Mutating a minibinder against an MmcB-related protein

The target was the DNA repair protein MmcB-related protein from an Alphaproteobacteria bacterium.

Target sequence: MLASSAIPDARALARGAGRLLADHGFACLGEFRLGNGRRADLAGIDERGRVVIVEIKCSLADYRADRKWPDYLGYCDLFYFAVGAGFPRRELEAAAARPDLSGLIVADGFGGAILRAAAERPLAPARRRALLVRFARTAASRLDLRADPRL

Starting minibinder sequence: PTKEERRRFYEEFIRFLREQIKYYEDWLERQKRNGPNEDGELPEETKRASLKNNQKYLKFYEERLRRLNQ

Backbone model:
């Protein structure tokens, strides 16, 4: 039924990664727009104001085609790749993936595990403040639209 | 999700984590015999940290499954 052995798509990976991050104290938004114009697959904040960004890679081709994922490194305290169990994870252990900085989540539609912890790189206070304000405004806007759908 | 769906997920993920742990254990044993791998492979320290994380999540999901079956 829901817990199939099929390869998870991006929506399933986002759900599993989001549940995992919630267990670690993060409140998350999908498709979060950053001030640099990029859109993160998943972003979260915790009680201490730490910002996590997760980039979902469904396939090796998706990973190899994306040369802009380093743009996210300046907009979070913690950066993770999230993949399914069938992803060739050795590619995300190679130097090009910056395993000294990036973490690795393996997930499906029900949850996941952090296989490699992200290196915490504290945001500058001004950048943190801007990101938290943007996160809050995005969340409030999405809640307002759900509560009062226009005609 | 249903209790049965959660049980299946925990069981499948536990199986995955055991395979991962075996993979890293075998890699570390090979490294002791043959020396460091080629350029671009994770440092030994990083692989040991990944093994430890996998072991931690294995215990976590095993406990979740145990509690589900009570």
């Amino acid at each position: 039924m829901l817990a199939s052995s099929a390869i998870p798509d991006a929506r399933a990976l986002a759900r599993g990664a989001g549940r995992l991050l919630a267990d670690h104290g993060f409140a998350c938004l999908g498709e979060f727009r950053l001030g640099n114009g990029r859109r993160a697959d998943l972003a979260g904040i915790d009680e201490r104001g730490r910002v996590v960004i997760v980039e979902i890679k469904c396939s090796l081709a998706d990973y190899r085609a994306d040369r802009k994922w380093p743009d996210y490194l300046g907009y979070c305290d913690l950066f993770y790749f999230a993949v399914g169990a069938g992803f060739p994870r050795r590619e995300l252990e190679a130097a090009a993936a910056r395993p000294d900085l990036s973490g690795l989540i393996v997930a499906d539609g029900f949850g996941g595990a952090i296989l490699r912890a992200a290196a915490e790189r504290p945001l500058a206070p001004a950048r943190r403040r801007a990101l938290l304000v943007r996160f809050a405004r995005t969340a409030a806007s999405r809640l307002d639209l759900r509560a009062d759908p226009r005609l | 999700p249903t209790k049965e769906e959660r049980r299946r997920f925990y069981e499948e993920f536990i199986r995955f984590l055991r395979e991962q742990i075996k993979y890293y254990e075998d890699w570390l044993e090979r490294q002791k015999r043959n020396g460091p791998n080629e350029d671009g492979e994770l440092p030994e320290e990083t692989k040991r940290a990944s093994l430890k994380n996998n072991q931690k999540y294995l215990k976590f999901y095993e406990e979740r499954l145990r509690r589900l079956n009570q």

Nothing was measured in a lab: every structure and every effect described here is a computer prediction.

1. The first mutant added F16L and R64Q to the starting binder, and the pair was predicted to be harmless. In helix 1, F16 had rested against target A85 and V106, whereas leucine met target R89, V106 and L115 as the binder shifted position. In helix 2, R64 had only grazed target D23, and glutamine made no lasting contact. One hydrophobic fit seems to have replaced another. The starting design remained the template, the best design so far and the basis for the next mutant.

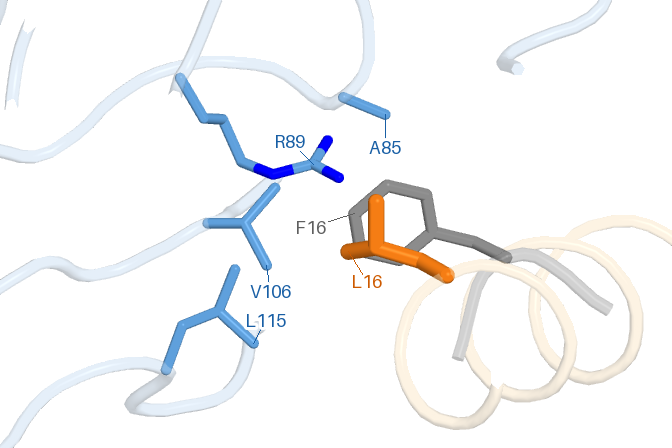
F16L with target A85, R89, V106 and L115, showing the old side chain in gray, the new one in orange and target residues in blue. These views use one predicted model apiece and draw its polar contacts as dashes; the text goes by what most predictions agree on, which may be fewer bonds.

2. F13M, in helix 1, was predicted to strengthen binding. Phenylalanine had touched target V106, G112 and A113; methionine kept the first two and reached target M1. Binder Y23 also gained a hydrogen bond to target E93, while binder E41 lost its salt bridge to target R90. A flexible hydrophobic chain may fit these target strands better than a rigid ring. This mutant became the template.

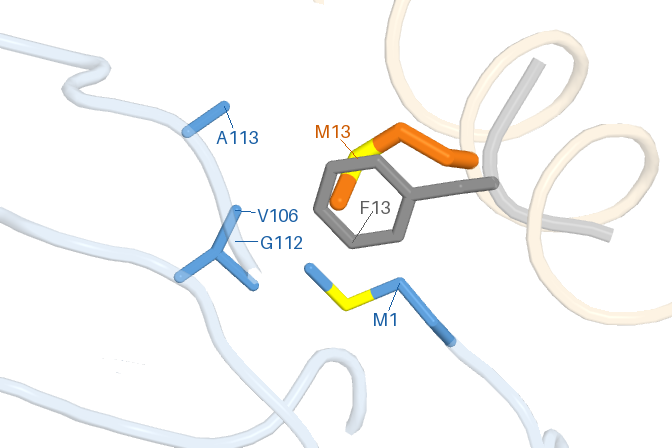
F13M with target M1, V106, G112 and A113.

3. P1S and F16I together were predicted to be helpful. At the binder's N-terminus, serine gave up proline's contact with target F110, but the pose moved and binder T2 and R6 met that ring instead. Isoleucine kept target A85, R89 and L115 while losing V106, and binder Q20 gained a hydrogen bond to the target's L115 backbone. The new seating may explain the gain, though neither mutation can be credited alone. Both were carried forward.

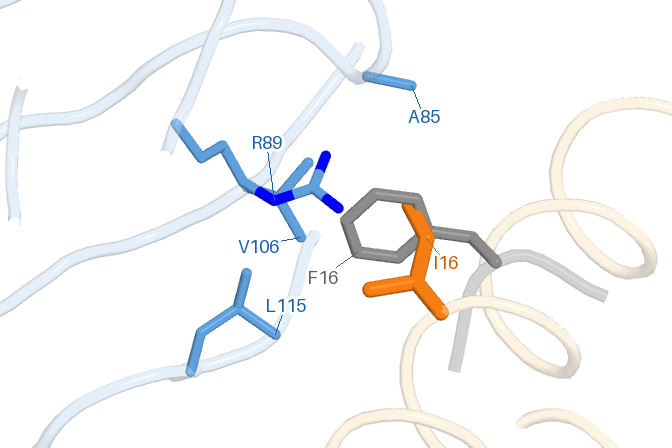
F16I beside target A85, R89, V106 and L115.

4. Combining N54A with R64H was predicted to weaken binding. In helix 2, N54 had hydrogen-bonded to the backbone of target I114 and L115, which alanine's methyl group cannot do. R64 had merely brushed target F110, and histidine found no steady partner. The lost backbone bonds are the likelier cause, although the two mutations were not separated. The template was kept.

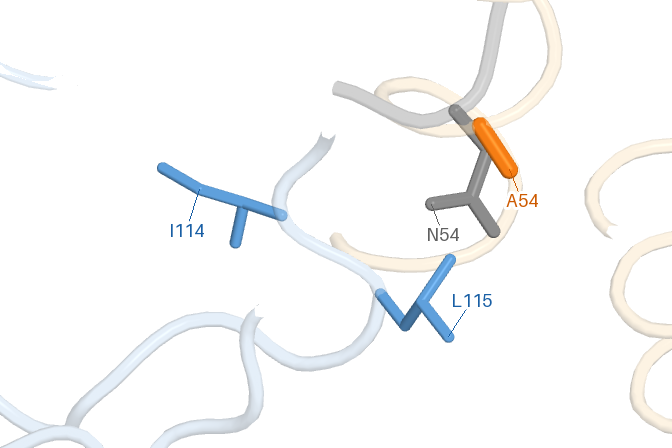
N54A next to target I114 and L115.

5. Y61S, in helix 2, was predicted to be harmful. The tyrosine had lain against target G112 and hydrogen-bonded to its backbone, and serine did neither. Glycine leaves the backbone exposed to a large ring, and serine's hydroxyl probably could not reach across the gap. The mutation was dropped.

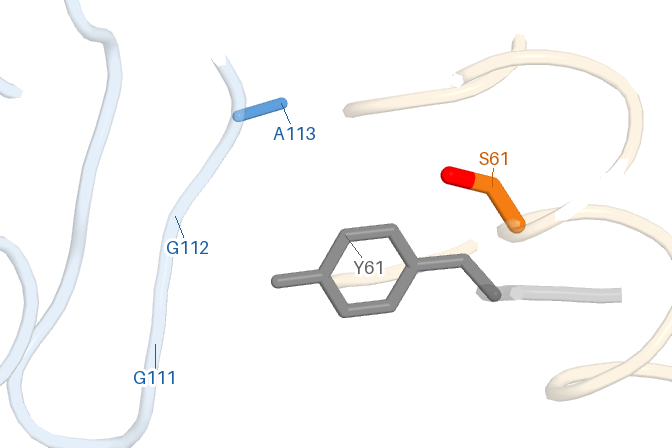
Y61S with target G111, G112 and A113.

6. The mutant carrying L17W and N54Y was predicted to weaken binding greatly. In the template, L17 of helix 1 touched target A113, and N54 bonded to the backbone of target I114 and L115. The mutant could not be placed on the target with confidence, so its contacts are unknown. Two bulky rings may have crowded the interface. Neither was retained.

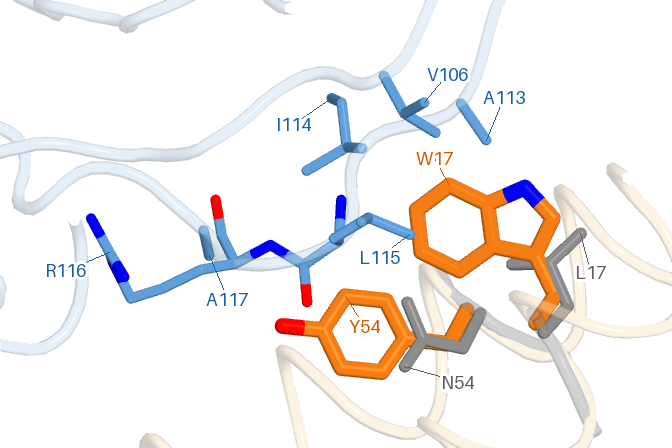
L17W and N54Y laid onto the template's pose, with target V106, A113, I114, L115, R116 and A117.

7. For F9S, in helix 1, the prediction was much stronger binding. Phenylalanine had sat against target D108, F110 and G111. Serine still touched F110 and now hydrogen-bonded to D108, whose carboxylate is a more natural partner for a hydroxyl than for a nonpolar ring. Binder M13 gained target A107 and D108, and binder I16 regained target V106, suggesting that removing bulk also let the helix settle. This became the new template.

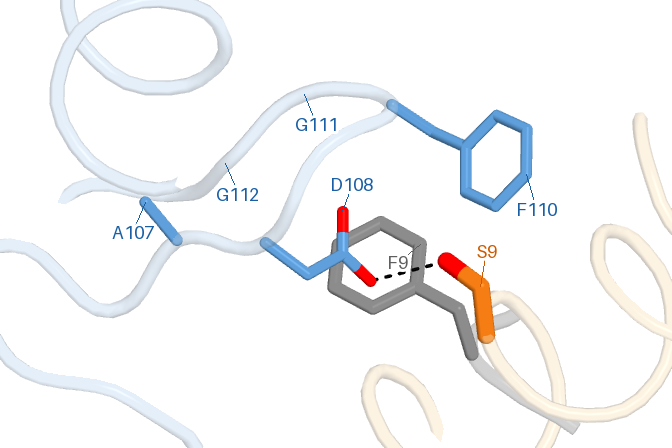
F9S among target A107, D108, F110, G111 and G112.

8. E5Y and L42V were predicted to leave binding about the same. In helix 1, tyrosine leaned on target F110 as glutamate had, and in the binder's connecting loop, valine preserved leucine's contact with target P99. Each new side chain apparently did the old one's job, and the template did not change.

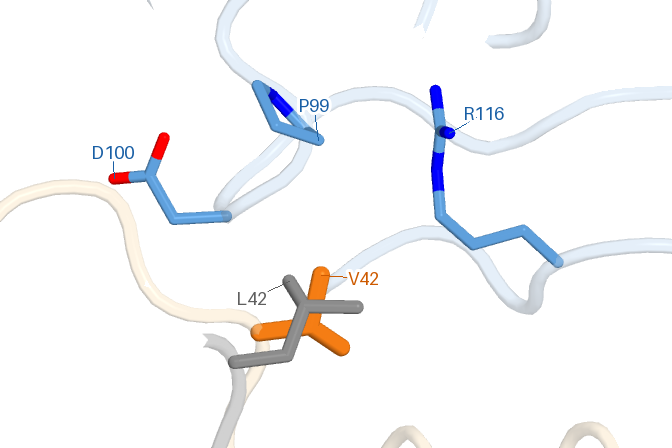
L42V near target P99, D100 and R116.

9. Q20T in helix 1 and S50N in helix 2 were jointly predicted to strengthen binding. Threonine kept glutamine's contact with target L115, and asparagine kept serine's hydrogen bond to the target's A117 backbone. The differences lay nearby: binder Y24 and Y57 gained bonds to the backbone of target L115 and I114, respectively, while binder N54 lost its bond to I114. The pair may have improved the alignment of polar groups along this strand. Both entered the template.

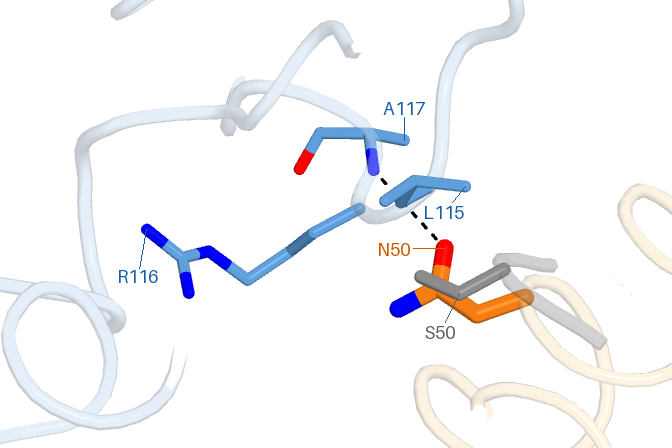
S50N alongside target L115, R116 and A117.

10. N50T was predicted to be very harmful. Asparagine's bond to the target's A117 backbone disappeared, and threonine only skimmed target L115, R116 and A117. Binder Y24 and Y57 lost their backbone bonds too. Threonine is polar, but its short, branched shape probably put the hydroxyl in an unsuitable place. The template kept N50.

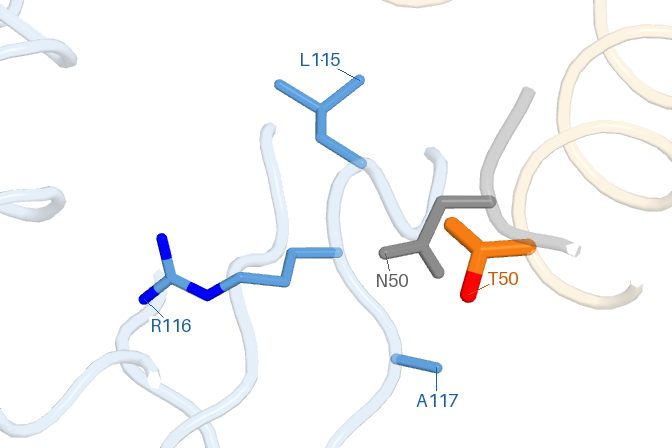
N50T alongside target L115, R116 and A117.

11. Y57Q, in helix 2, was predicted to be harmless. Tyrosine had touched target L20, A113 and I114, with hydrogen bonds to target H24 and the I114 backbone. Glutamine lost L20 and H24, both in a target helix, but preserved the strand contacts, and binder T20 gained a bond to target R89. The strand contacts may therefore matter more than the ring. With no clear gain, the template stood.

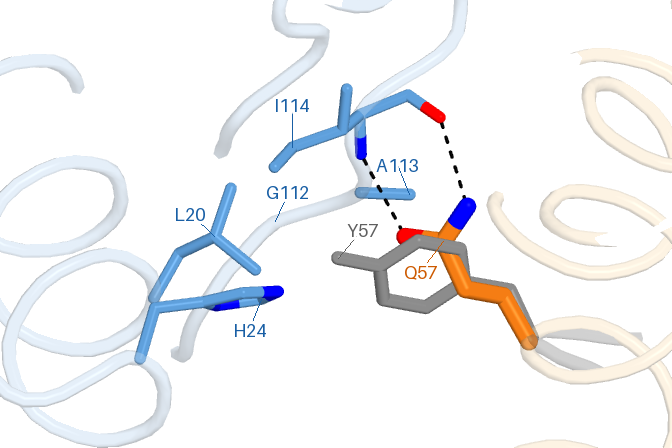
Y57Q with target L20, H24, G112, A113 and I114.

12. K59A with R64K made no appreciable difference to predicted binding. Neither helix 2 position had a persistent target contact before or after, which probably explains why removing one positive charge and exchanging another mattered so little. The mutations were not carried forward.

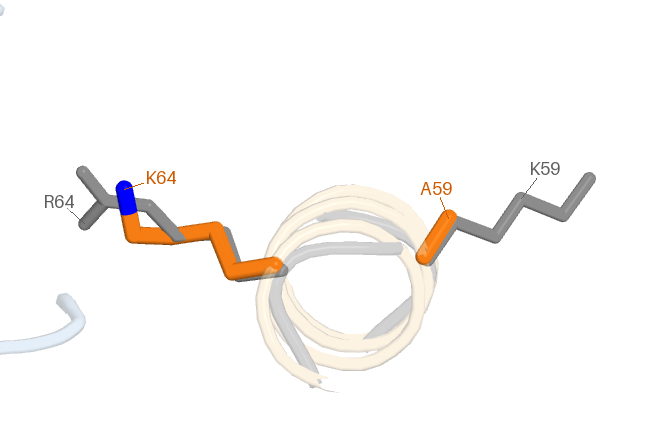
K59A and R64K, with no target residue close enough to be drawn.

13. Pairing E12Q with Y61D was predicted to be harmful. In helix 1, glutamine touched target A85 as glutamate had. Aspartate, however, lost both the packing and the backbone bond that Y61 had made with target G112, and binder N53 lost its bond to the target's I114 backbone. The resemblance to Y61S points to the missing tyrosine, though E12Q may have contributed. The template stayed as it was.

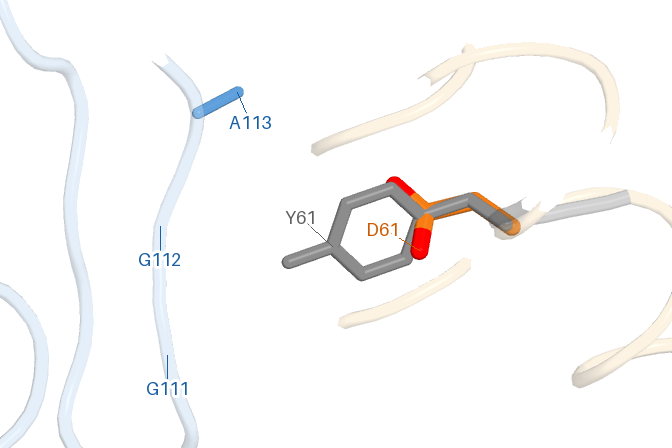
Y61D with target G111, G112 and A113.

14. N53L, in helix 2, was predicted to be neutral. Asparagine's hydrogen bond to the backbone of target I114 gave way to leucine packing against the same residue. Binder Y23 and Y57 each lost a hydrogen bond as well, while binder N50 gained contact with target R116. New packing may have offset the polar losses. N53 remained in the template.

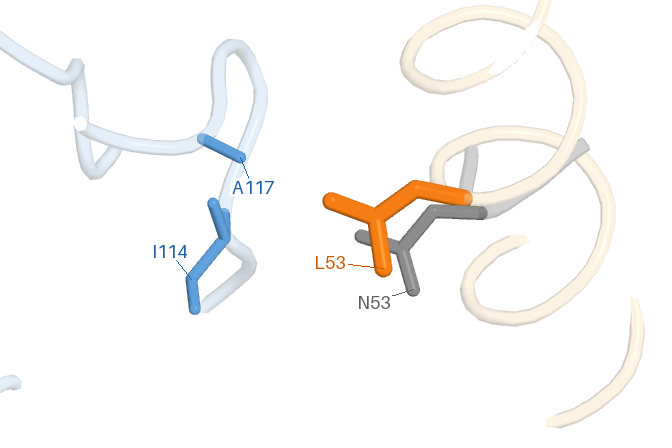
N53L beside target I114 and A117.

15. A mutant with K52A and Y57Q was predicted to bind about as well as the template. Position 52, in helix 2, had no regular target partner as either lysine or alanine. Q57 again held target A113 and I114 while giving up target L20 and H24, consistent with its behavior alone. Neither mutation was adopted.

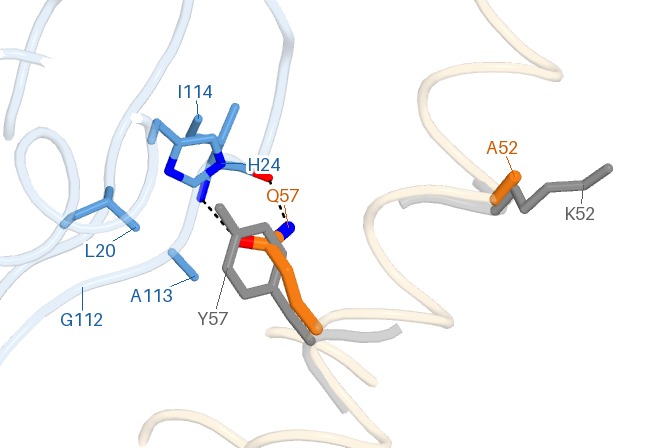
Y57Q and K52A with target L20, H24, G112, A113 and I114.

16. R15Y plus N50L was predicted to weaken binding sharply. In helix 1, R15 had made only glancing contact with target A85, and tyrosine made none that lasted. L50 touched target I114, but its side chain could not hydrogen-bond to the target's A117 backbone. Binder Y23 also parted from target E93. Together with N50T, this suggests that the bond from position 50 was important, although R15Y was never tested alone. The mutant was discarded.

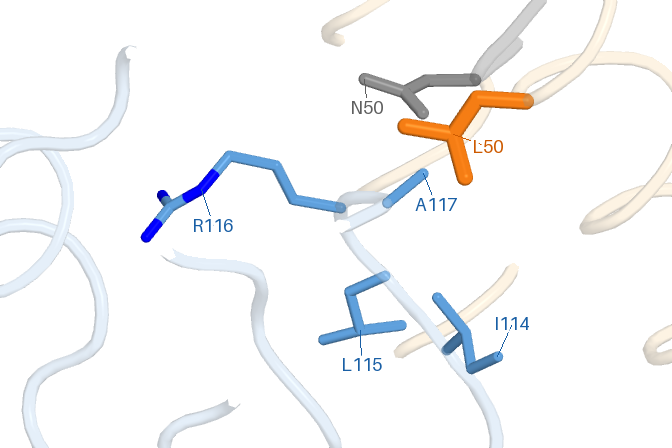
N50L near target I114, L115, R116 and A117.

17. T20W and Y57I together were predicted to be very harmful. Where threonine had touched only target L115, tryptophan also reached target R89, E93 and L104 and bonded to the L115 backbone. Isoleucine lost tyrosine's hydrogen bonds and scarcely reached target A113 and I114, and binder N53 and Y61 each lost a contact. Either mutation could have disturbed the fit of helix 2, and the added contacts at position 20 did not rescue it. The template was unchanged.

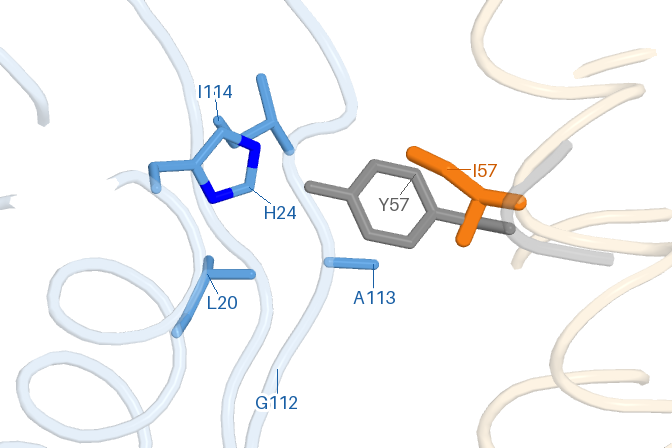
Y57I with target L20, H24, G112, A113 and I114.

18. With T20L, predicted binding became much weaker. Leucine touched target L115 as threonine had, but binder I16 lost target V106 and L115, and binder Y23 lost its bond to target E93. The larger nonpolar side chain may have displaced its neighbors on helix 1. The template kept T20.

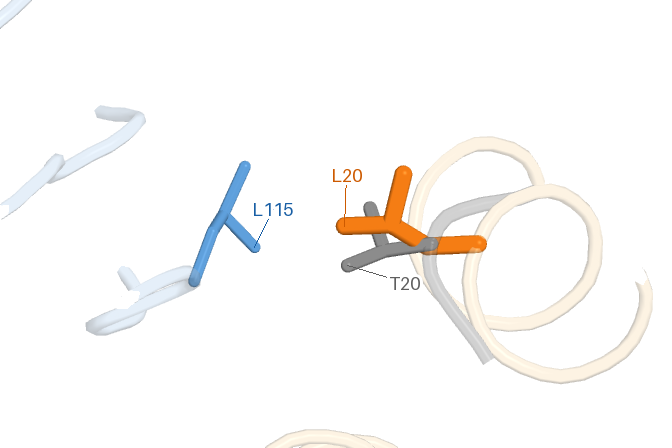
T20L against target L115.

The best design overall was mutant 9, which carried P1S, F9S, F13M, F16I, Q20T and S50N and was predicted to bind much more strongly than the starting design.

Final sequence: STKEERRRSYEEMIRILRETIKYYEDWLERQKRNGPNEDGELPEETKRANLKNNQKYLKFYEERLRRLNQ

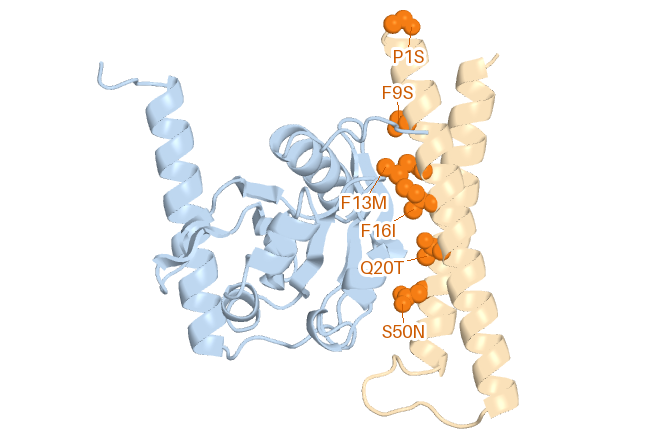
The whole final complex, with the target in pale blue, the binder in pale orange and side chains that differ from the start as orange spheres.

Against this target, the predictions favor a binder whose helix 1 fits closely without excess bulk. That means a small hydrogen-bonding serine at position 9 facing target D108, a flexible methionine at 13 over target V106 to D108, and a hydrophobic residue such as isoleucine at 16 against target A85, V106 and L115. Compact threonine suits position 20, beside target L115. Binder E19 and Y23 add polar contacts to target R89 and E93, though neither was mutated.

From helix 2, the predictions favor side chains that hydrogen-bond to the target backbone between G112 and A117: asparagine at 50 for target A117, asparagine at 54 for target L115, tyrosine or glutamine at 57 for target I114, and tyrosine at 61 for target G112. The case for N54 rests on double mutants only. Binder positions 5, 42, 52, 53 and 59 tolerated the substitutions tried. The predictions argue against phenylalanine at 9, leucine at 20, short side chains at 61, and replacements that give up the backbone bonds at 50 or 54. Bulky rings at 17, 20 and 54 are also suspect, though each was tried only alongside another mutation.